Substitutions in a nanobody against an archaeal FERM domain-containing protein

The target is a FERM domain-containing protein from unclassified Candidatus Bathyarchaeota.

Target sequence: MSKIKIAVPTRGDKGLEDYVSNVFGRSEKFTIIEVADGSVVNVDVVKNPAASYKHGTGPIVVKMLTDMGVTAVAAREFGLGVSILLEQNKIKKFKVEAESQVKEIVNKILEELGA

Starting nanobody, numbered sequentially along the chain: QVQLVESGGGLVQAGGSLRLSCAASGFTDDIDTMNWFRRAPGKEREFVAAIFLGVGSTFYTDSVQGRFTISRDHAKNTVSLQMNSLRPEDTAVYYCAADIETREGIYIYWGQGTRVTVSA

Computed backbone of the complex, before any changes:
């Protein structure tokens, strides 16, 4: 059984119907999608504890995602610092276009991993 | 809107030390991370060290861990790379980079580089 846990920065609570945020460390929420054997088995939306911080949001976010067992993150853009942290924690990065819907992002990631 | 200027490069013998500086100017209040990358002759640019300015956490590539120290000057917006126990394979152009996350997106700025040559 192949399991992955995908995090997507989002503004709302709409799960798979939501859209990717323009930001990573300052996103209000993260939508967490668990996939097993090519199928979504869980969708959870969590508040971003770093959203109100002026600086240092990246480390806080990456620690949260690591502690949750996230193995992939999709975002519009990644900073150099965040990219380093994600790589060190073995979290795979997927760059997506602005206004991408979470369900479409998940499908694209599954296609890339299945190819 | 952010300009980065590296300094402190030069020629040094193996086993020696060198201190690089990166001065940031312009709209610097929003800088989240200052980074050092390097490009050796004939190679791709590679990560060396990073400091997250808010929390102060530092990160290093494996080959420099324990030999290089990234730090920021209390005068803000100036970041240094102390390079000890230098080896010929550390020879490269060293680049400073800054990334800024705003509500609209993420922006990355690069300096022009400073050359470090480590002779055997």

All structures and outcomes here come from comparing computed models of the interface, and none is measured.

1. Is G105A, at a CDR3 glycine that grazes the target's Asn22 and Val23, good or bad for predicted binding? Good, and the variant becomes the template, the design on which further substitutions are made. Alanine grazes the same residues, while the binder's Ile106 loses its packing against target Phe78. The contacts do not explain the gain, though alanine may stiffen the loop.

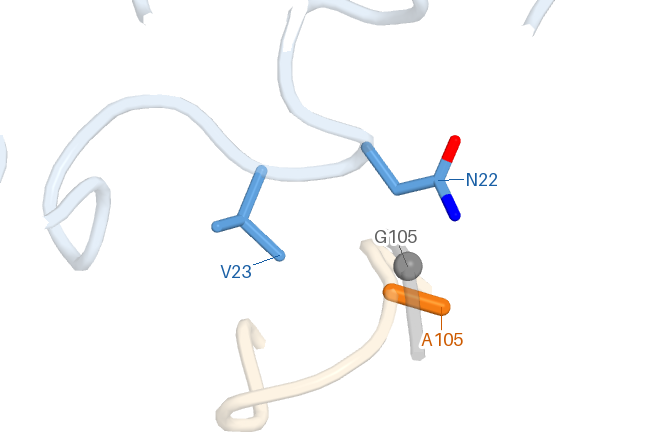
G105A beside target Asn22 and Val23, with the old side chain gray, the new one orange and target residues blue. In every panel, a dashed line is a polar contact in that particular model; the text follows the consensus of the predictions, so the two can differ.

2. Does F52I, replacing a CDR2 ring that rests on target Pro59, Gly81 and Leu85, outperform the template in predicted binding? No, it underperforms. Isoleucine keeps only the Pro59 contact, probably because it is too short to span these helical residues.

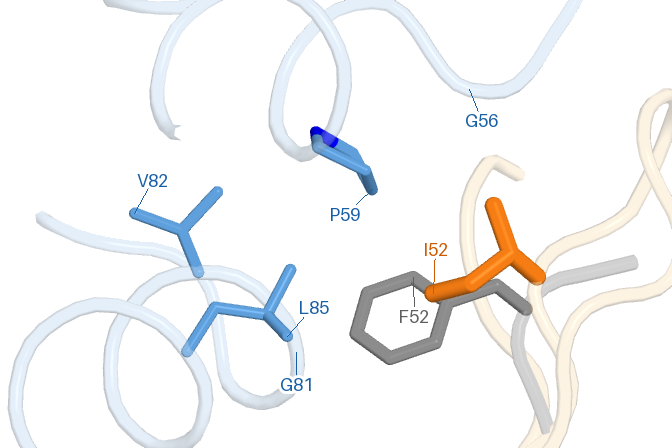
F52I among target Pro59, Gly81, Val82 and Leu85.

3. What does D30E, at a CDR1 aspartate that brushes target Lys54 and His55, do to modelled binding? It has no appreciable effect, and the template stands. Glutamate brushes only His55, suggesting that the acid's length matters little at this edge of the interface.

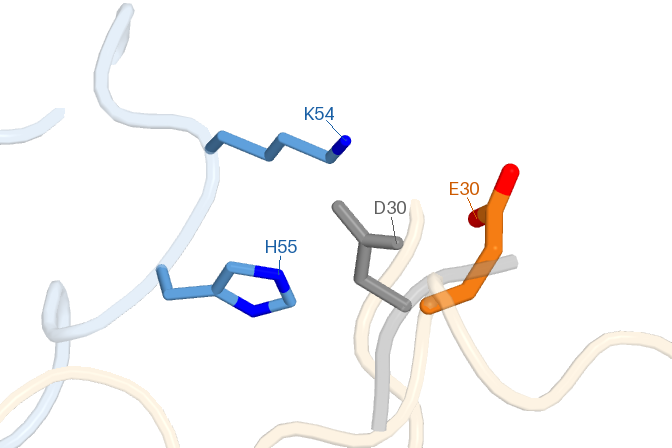
D30E near target Lys54 and His55.

4. Is F59L, replacing a CDR2 ring that lies against target Leu85 and Gln88, good or bad for predicted binding? Good, and it joins the template. Leucine keeps both contacts and adds target Ile84. Elsewhere, binder Asp32 forms a salt bridge with target Arg26, binder Asn35 hydrogen-bonds to the backbone of target Gly81, and binder Phe52 reaches target Val82, although binder Thr33 eases off Gly81. The smaller, branched side chain seems to let the whole face settle against the helix.

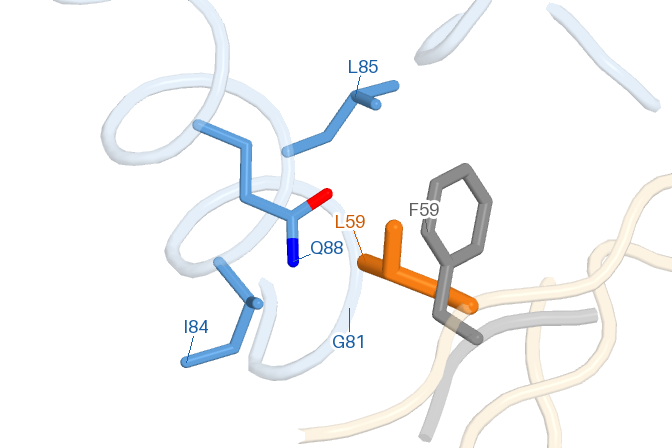
F59L beside target Ile84, Leu85 and Gln88.

5. Is D29E, at a CDR1 residue whose backbone hydrogen-bonds to target His55, expected to bind better than the template? No, the two are on par, and Asp29 stays. Glutamate finds no lasting partner, and binder Leu59 loses contact with target Gln88. Neither lost contact appears to be essential.

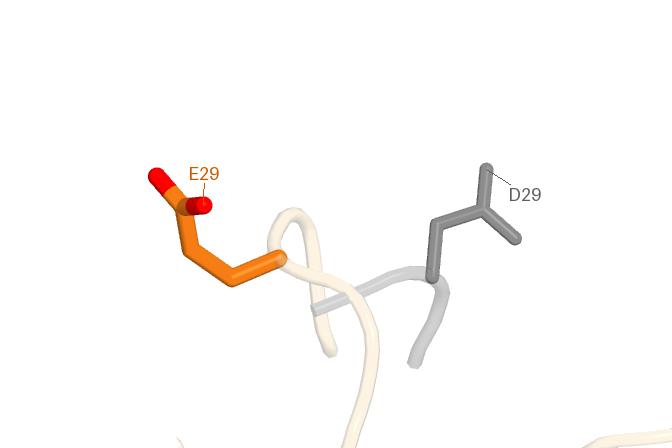
D29E, with the old binder laid onto the new pose and no target residue near enough to draw.

6. How does L59F/R103P affect predicted binding, given that the leucine meets target Ile84, Leu85 and Gln88 and the arginine skims target Val23 and Arg26? It impairs it. Proline skims the same pair, but phenylalanine gives up Ile84, and the contacts that binder Asp32, Asn35 and Phe52 gain in trial 4 disappear. That reversal points to the ring as the likely cause, while the proline's own effect is unresolved.

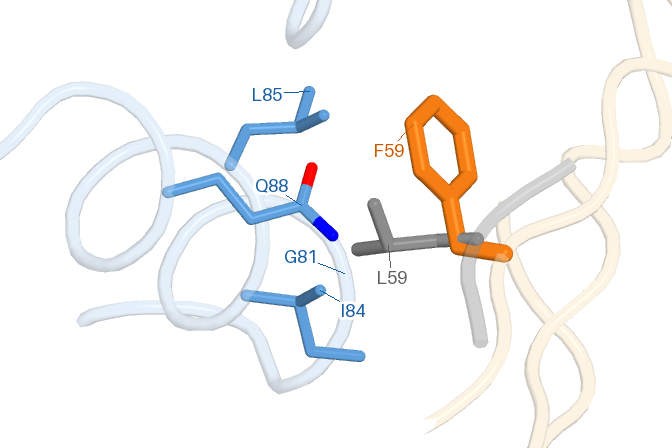
L59F beside target Ile84, Leu85 and Gln88.

7. Is F52V, where the ring now covers target Pro59, Gly81, Val82 and Leu85, good or bad for modelled binding? Very bad. Valine reaches only Pro59. Binder Asn35 also loses its hydrogen bond, and binder Leu59 lets go of target Ile84 and Gln88. Together with F52I, this suggests that a smaller side chain leaves the hydrophobic patch underfilled.

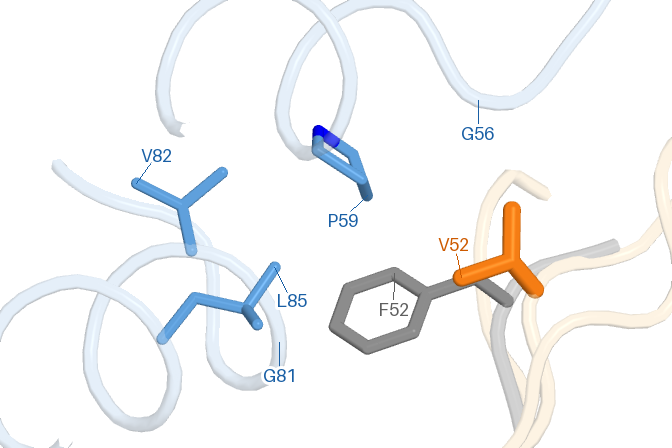
F52V among target Pro59, Gly81, Val82 and Leu85.

8. Does T102W, at a CDR3 threonine in light contact with target Val23 and Arg26, beat the template in predicted binding? No, it falls short. Tryptophan has no stable contact of its own. Binder Glu104 gains a salt bridge to target Arg11, and binder Ile106 makes new contacts with target Glu77 and Gly79. However, the binder loses the Asp32 salt bridge, the Asn35 hydrogen bond and Glu101's bond to target Phe24. The bulky ring probably pushes the loop into a less favorable arrangement.

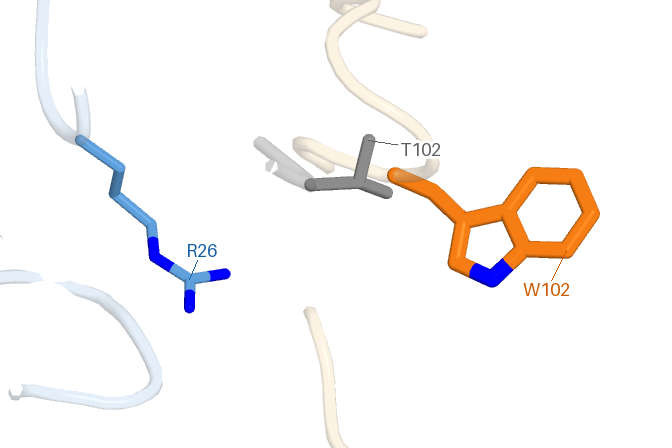
T102W near target Arg26.

9. Binder Asp99 lies against target Gly79 and Leu80 and hydrogen-bonds to the backbone of Leu80 and Gly81, while binder Glu101 lines target Val23 through Arg26 and bonds to the backbone of Phe24, Gly25 and Arg26. What does D99S/E101Y do to predicted binding? It impairs it severely. The variant cannot be placed reliably on the target, so its contacts are unknown. Carboxylates suit exposed backbone NH groups, and the pair plausibly removes anchors, but the blame cannot be divided.

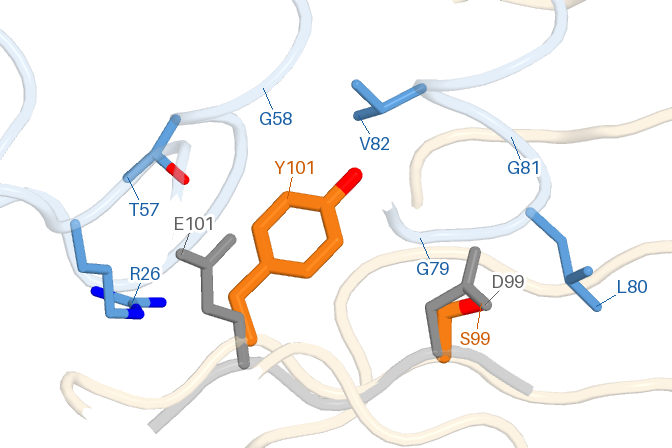
D99S/E101Y laid onto the earlier design's pose, near target Arg26, Thr57, Leu80 and Gly81.

10. Is F52W/I106G good or bad for predicted binding, when the phenylalanine covers target Pro59, Gly81, Val82 and Leu85 and the isoleucine leans on target Glu77 and Phe78? Very bad. Tryptophan trades target Val82 for Gly56, and glycine merely grazes target Asn22 and Val23. Target Arg26 loses its salt bridge and has the like-charged binder Arg103 close by. Lost packing and repulsion may both contribute, and neither substitution is tested alone.

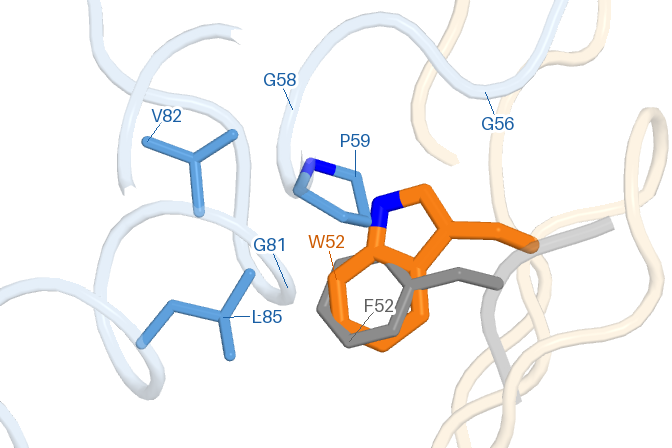
F52W among target Gly56, Pro59, Gly81 and Leu85.

11. Does T33V/S57L, replacing a threonine that just reaches target Gly81 and a serine with no consistent contact, outperform the template in modelled binding? Yes, and both substitutions are carried forward. Valine still only grazes Gly81, whereas the new CDR2 leucine settles on target Pro59 and Leu85. Binder Leu59 loses target Gln88. Wider hydrophobic coverage is a plausible reason for the gain, although the two effects are not separated.

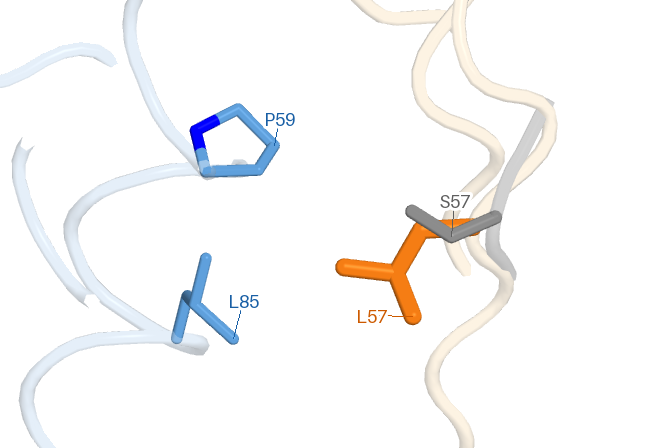
S57L beside target Pro59 and Leu85.

12. How does L59Y, at the leucine resting on target Ile84 and Leu85, affect predicted binding? It weakens it. Tyrosine meets target Leu85 and Gln88 instead. Binder Val33 closes on target Gly81, but the binder loses Asn35's hydrogen bond, Phe52's contact with target Val82 and Leu57's with Leu85. An aromatic ring here seems to disturb the fit of its neighbors.

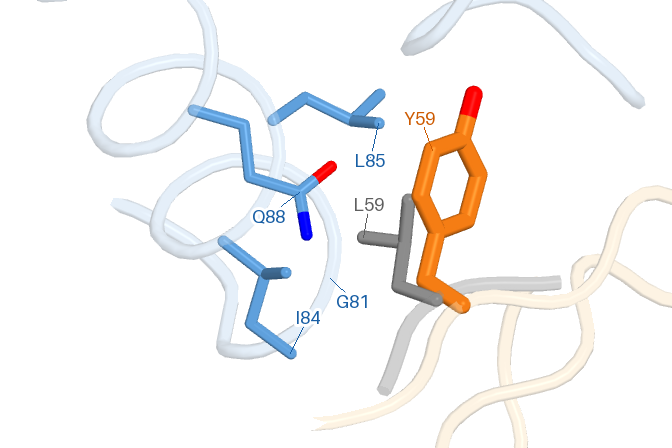
L59Y beside target Ile84, Leu85 and Gln88.

13. Is D32P/E101R, replacing the aspartate paired with target Arg26 and the glutamate that grips the target's Val23 to Arg26 loop, good or bad for computed binding? Very bad. Proline has no steady partner, and arginine touches Val23 and bonds to target Thr57 without restoring the bonds to the loop's backbone. Binder Asp29 and Asn35 lose their hydrogen bonds too. The surroundings of Arg26 probably favor acids, though either substitution could dominate the loss.

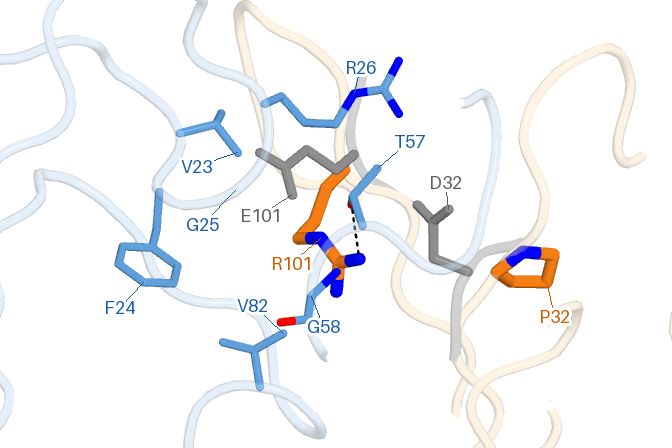
D32P/E101R near target Val23, Phe24, Gly25, Arg26 and Thr57.

14. Is I106R, at an isoleucine now nestled against target Val23, Glu77 and Phe78, expected to bind better than the template? No, it does far worse. Arginine forms a salt bridge with Glu77 and a hydrogen bond to the Phe78 backbone, while packing is lost between binder Asn35 and target Leu80 and between binder Glu101 and target Gly25 and Arg26. Accommodating a long, charged side chain may cost more than its new bonds return.

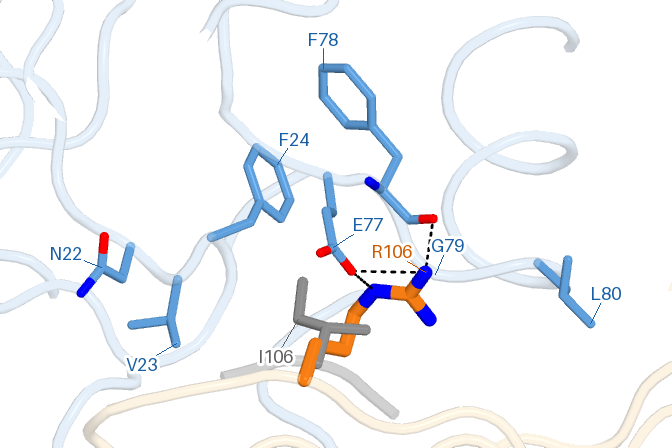
I106R among target Val23, Glu77, Phe78 and Gly79.

15. What does L59F alone do to predicted binding, with the template's leucine touching target Ile84 and Leu85? It impairs it. Like tyrosine, phenylalanine shifts to target Leu85 and Gln88, and binder Asn35, Phe52 and Leu57 lose the same contacts as in trial 12. The shared pattern implicates the ring's bulk more than tyrosine's hydroxyl.

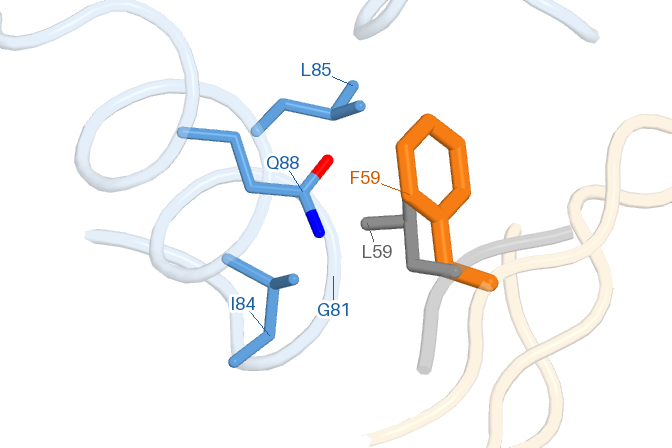
L59F with target Gly81, Ile84, Leu85 and Gln88.

16. Is V33A/I106L good or bad for modelled binding, where the valine grazes target Gly81 and the isoleucine meets target Val23, Glu77 and Phe78? Neither, so the template is unchanged. Alanine has no lasting contact, and leucine exchanges target Val23 for Gly79. Modest aliphatic changes appear tolerable, unless their effects cancel. Binder Glu101 loses much of its packing here too, so that loss alone is unlikely to explain trial 14.

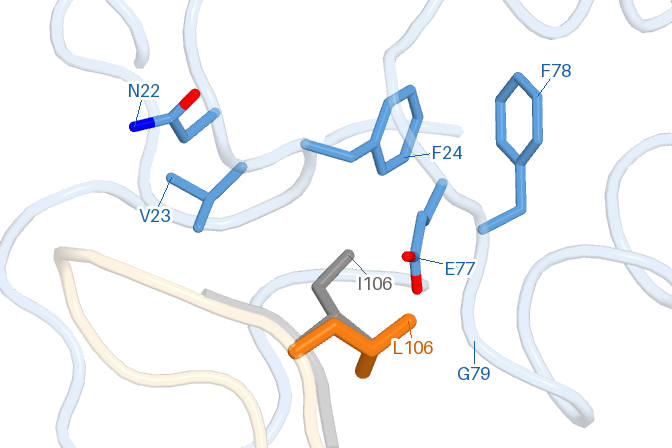
I106L among target Val23, Glu77, Phe78 and Gly79.

17. Does V33Q, at the CDR1 valine that skims target Gly81, outperform the template in predicted binding? No, it underperforms by a wide margin. Glutamine presses against Gly81, and binder Asn35 loses its hydrogen bond to that residue's backbone. A long polar side chain probably crowds a spot where threonine, valine and alanine all fit.

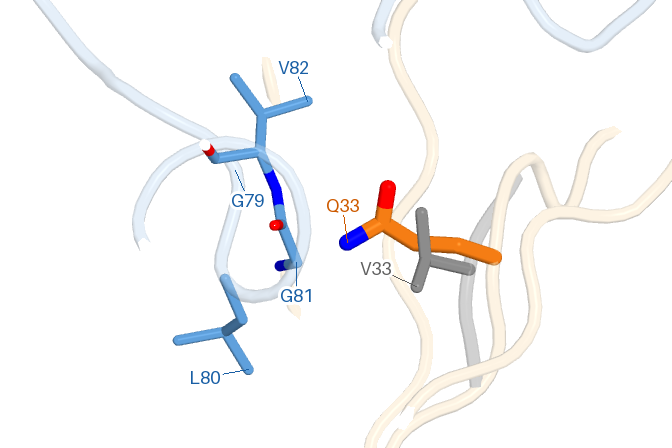
V33Q beside target Gly79, Leu80, Gly81 and Val82.

18. How does E104V, at a CDR3 glutamate that brushes target Asn22 and Val23, affect predicted binding? It makes no real difference and is not kept. Valine brushes the same residues, suggesting that this side chain contributes little to the interface.

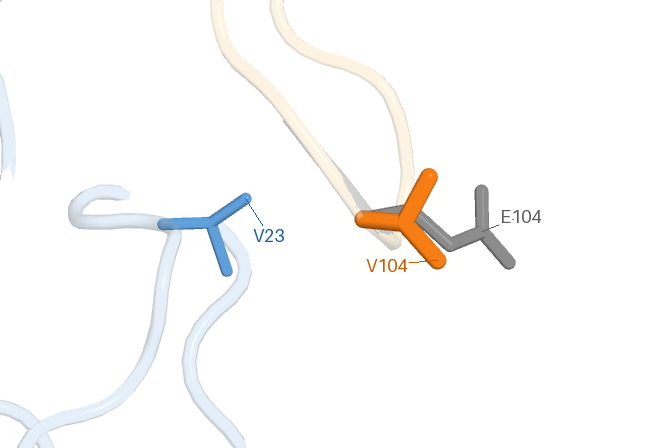
E104V near target Val23.

The best design overall carries T33V/S57L/F59L/G105A. It is predicted to bind far better than the starting nanobody, and its interface is modelled with confidence.

Its sequence is: QVQLVESGGGLVQAGGSLRLSCAASGFTDDIDVMNWFRRAPGKEREFVAAIFLGVGLTLYTDSVQGRFTISRDHAKNTVSLQMNSLRPEDTAVYYCAADIETREAIYIYWGQGTRVTVSA

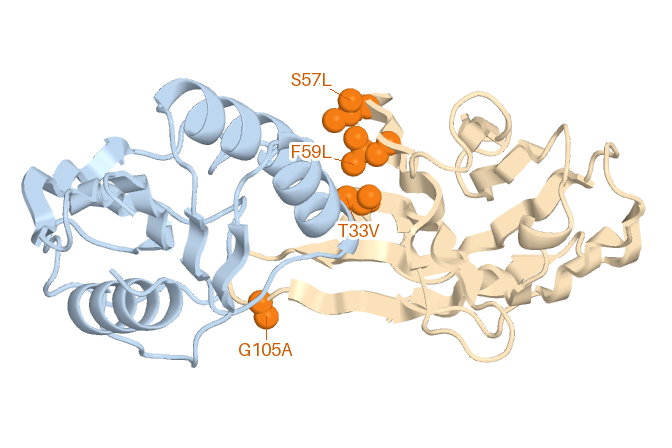
The whole final complex, with the target pale blue, the binder pale orange and the side chains that differ from the start as orange spheres.

What does this target want from a binder? The predictions favor a closely fitted hydrophobic surface over its helical residues. The binder's Phe52, Val55, Leu57 and Leu59 together cover target Pro59, Gly81, Val82, Ile84 and Leu85. Binder Phe47 also meets Ile84, and binder Phe37, Ile108 and Trp110 surround target Leu80, though no trial varies these.

The models also favor acids facing exposed backbone and positive charge: binder Asp99 at target Leu80 and Gly81, binder Glu101 at the target's Phe24 to Arg26 loop, and binder Asp32 opposite Arg26. The evidence for these comes from paired substitutions. Binder Asn35 adds a hydrogen bond to Gly81 that many poorer variants lose.

Within the binder, the predictions prefer phenylalanine at 52, leucine at 59, a small residue at 33, alanine over glycine at 105 and a medium aliphatic side chain at 106, while 29, 30 and 104 tolerate the changes tried. They disfavor smaller side chains at 52, aromatic rings at 59, glutamine at 33, tryptophan at 102, arginine at 106 and removal of the acidic anchors.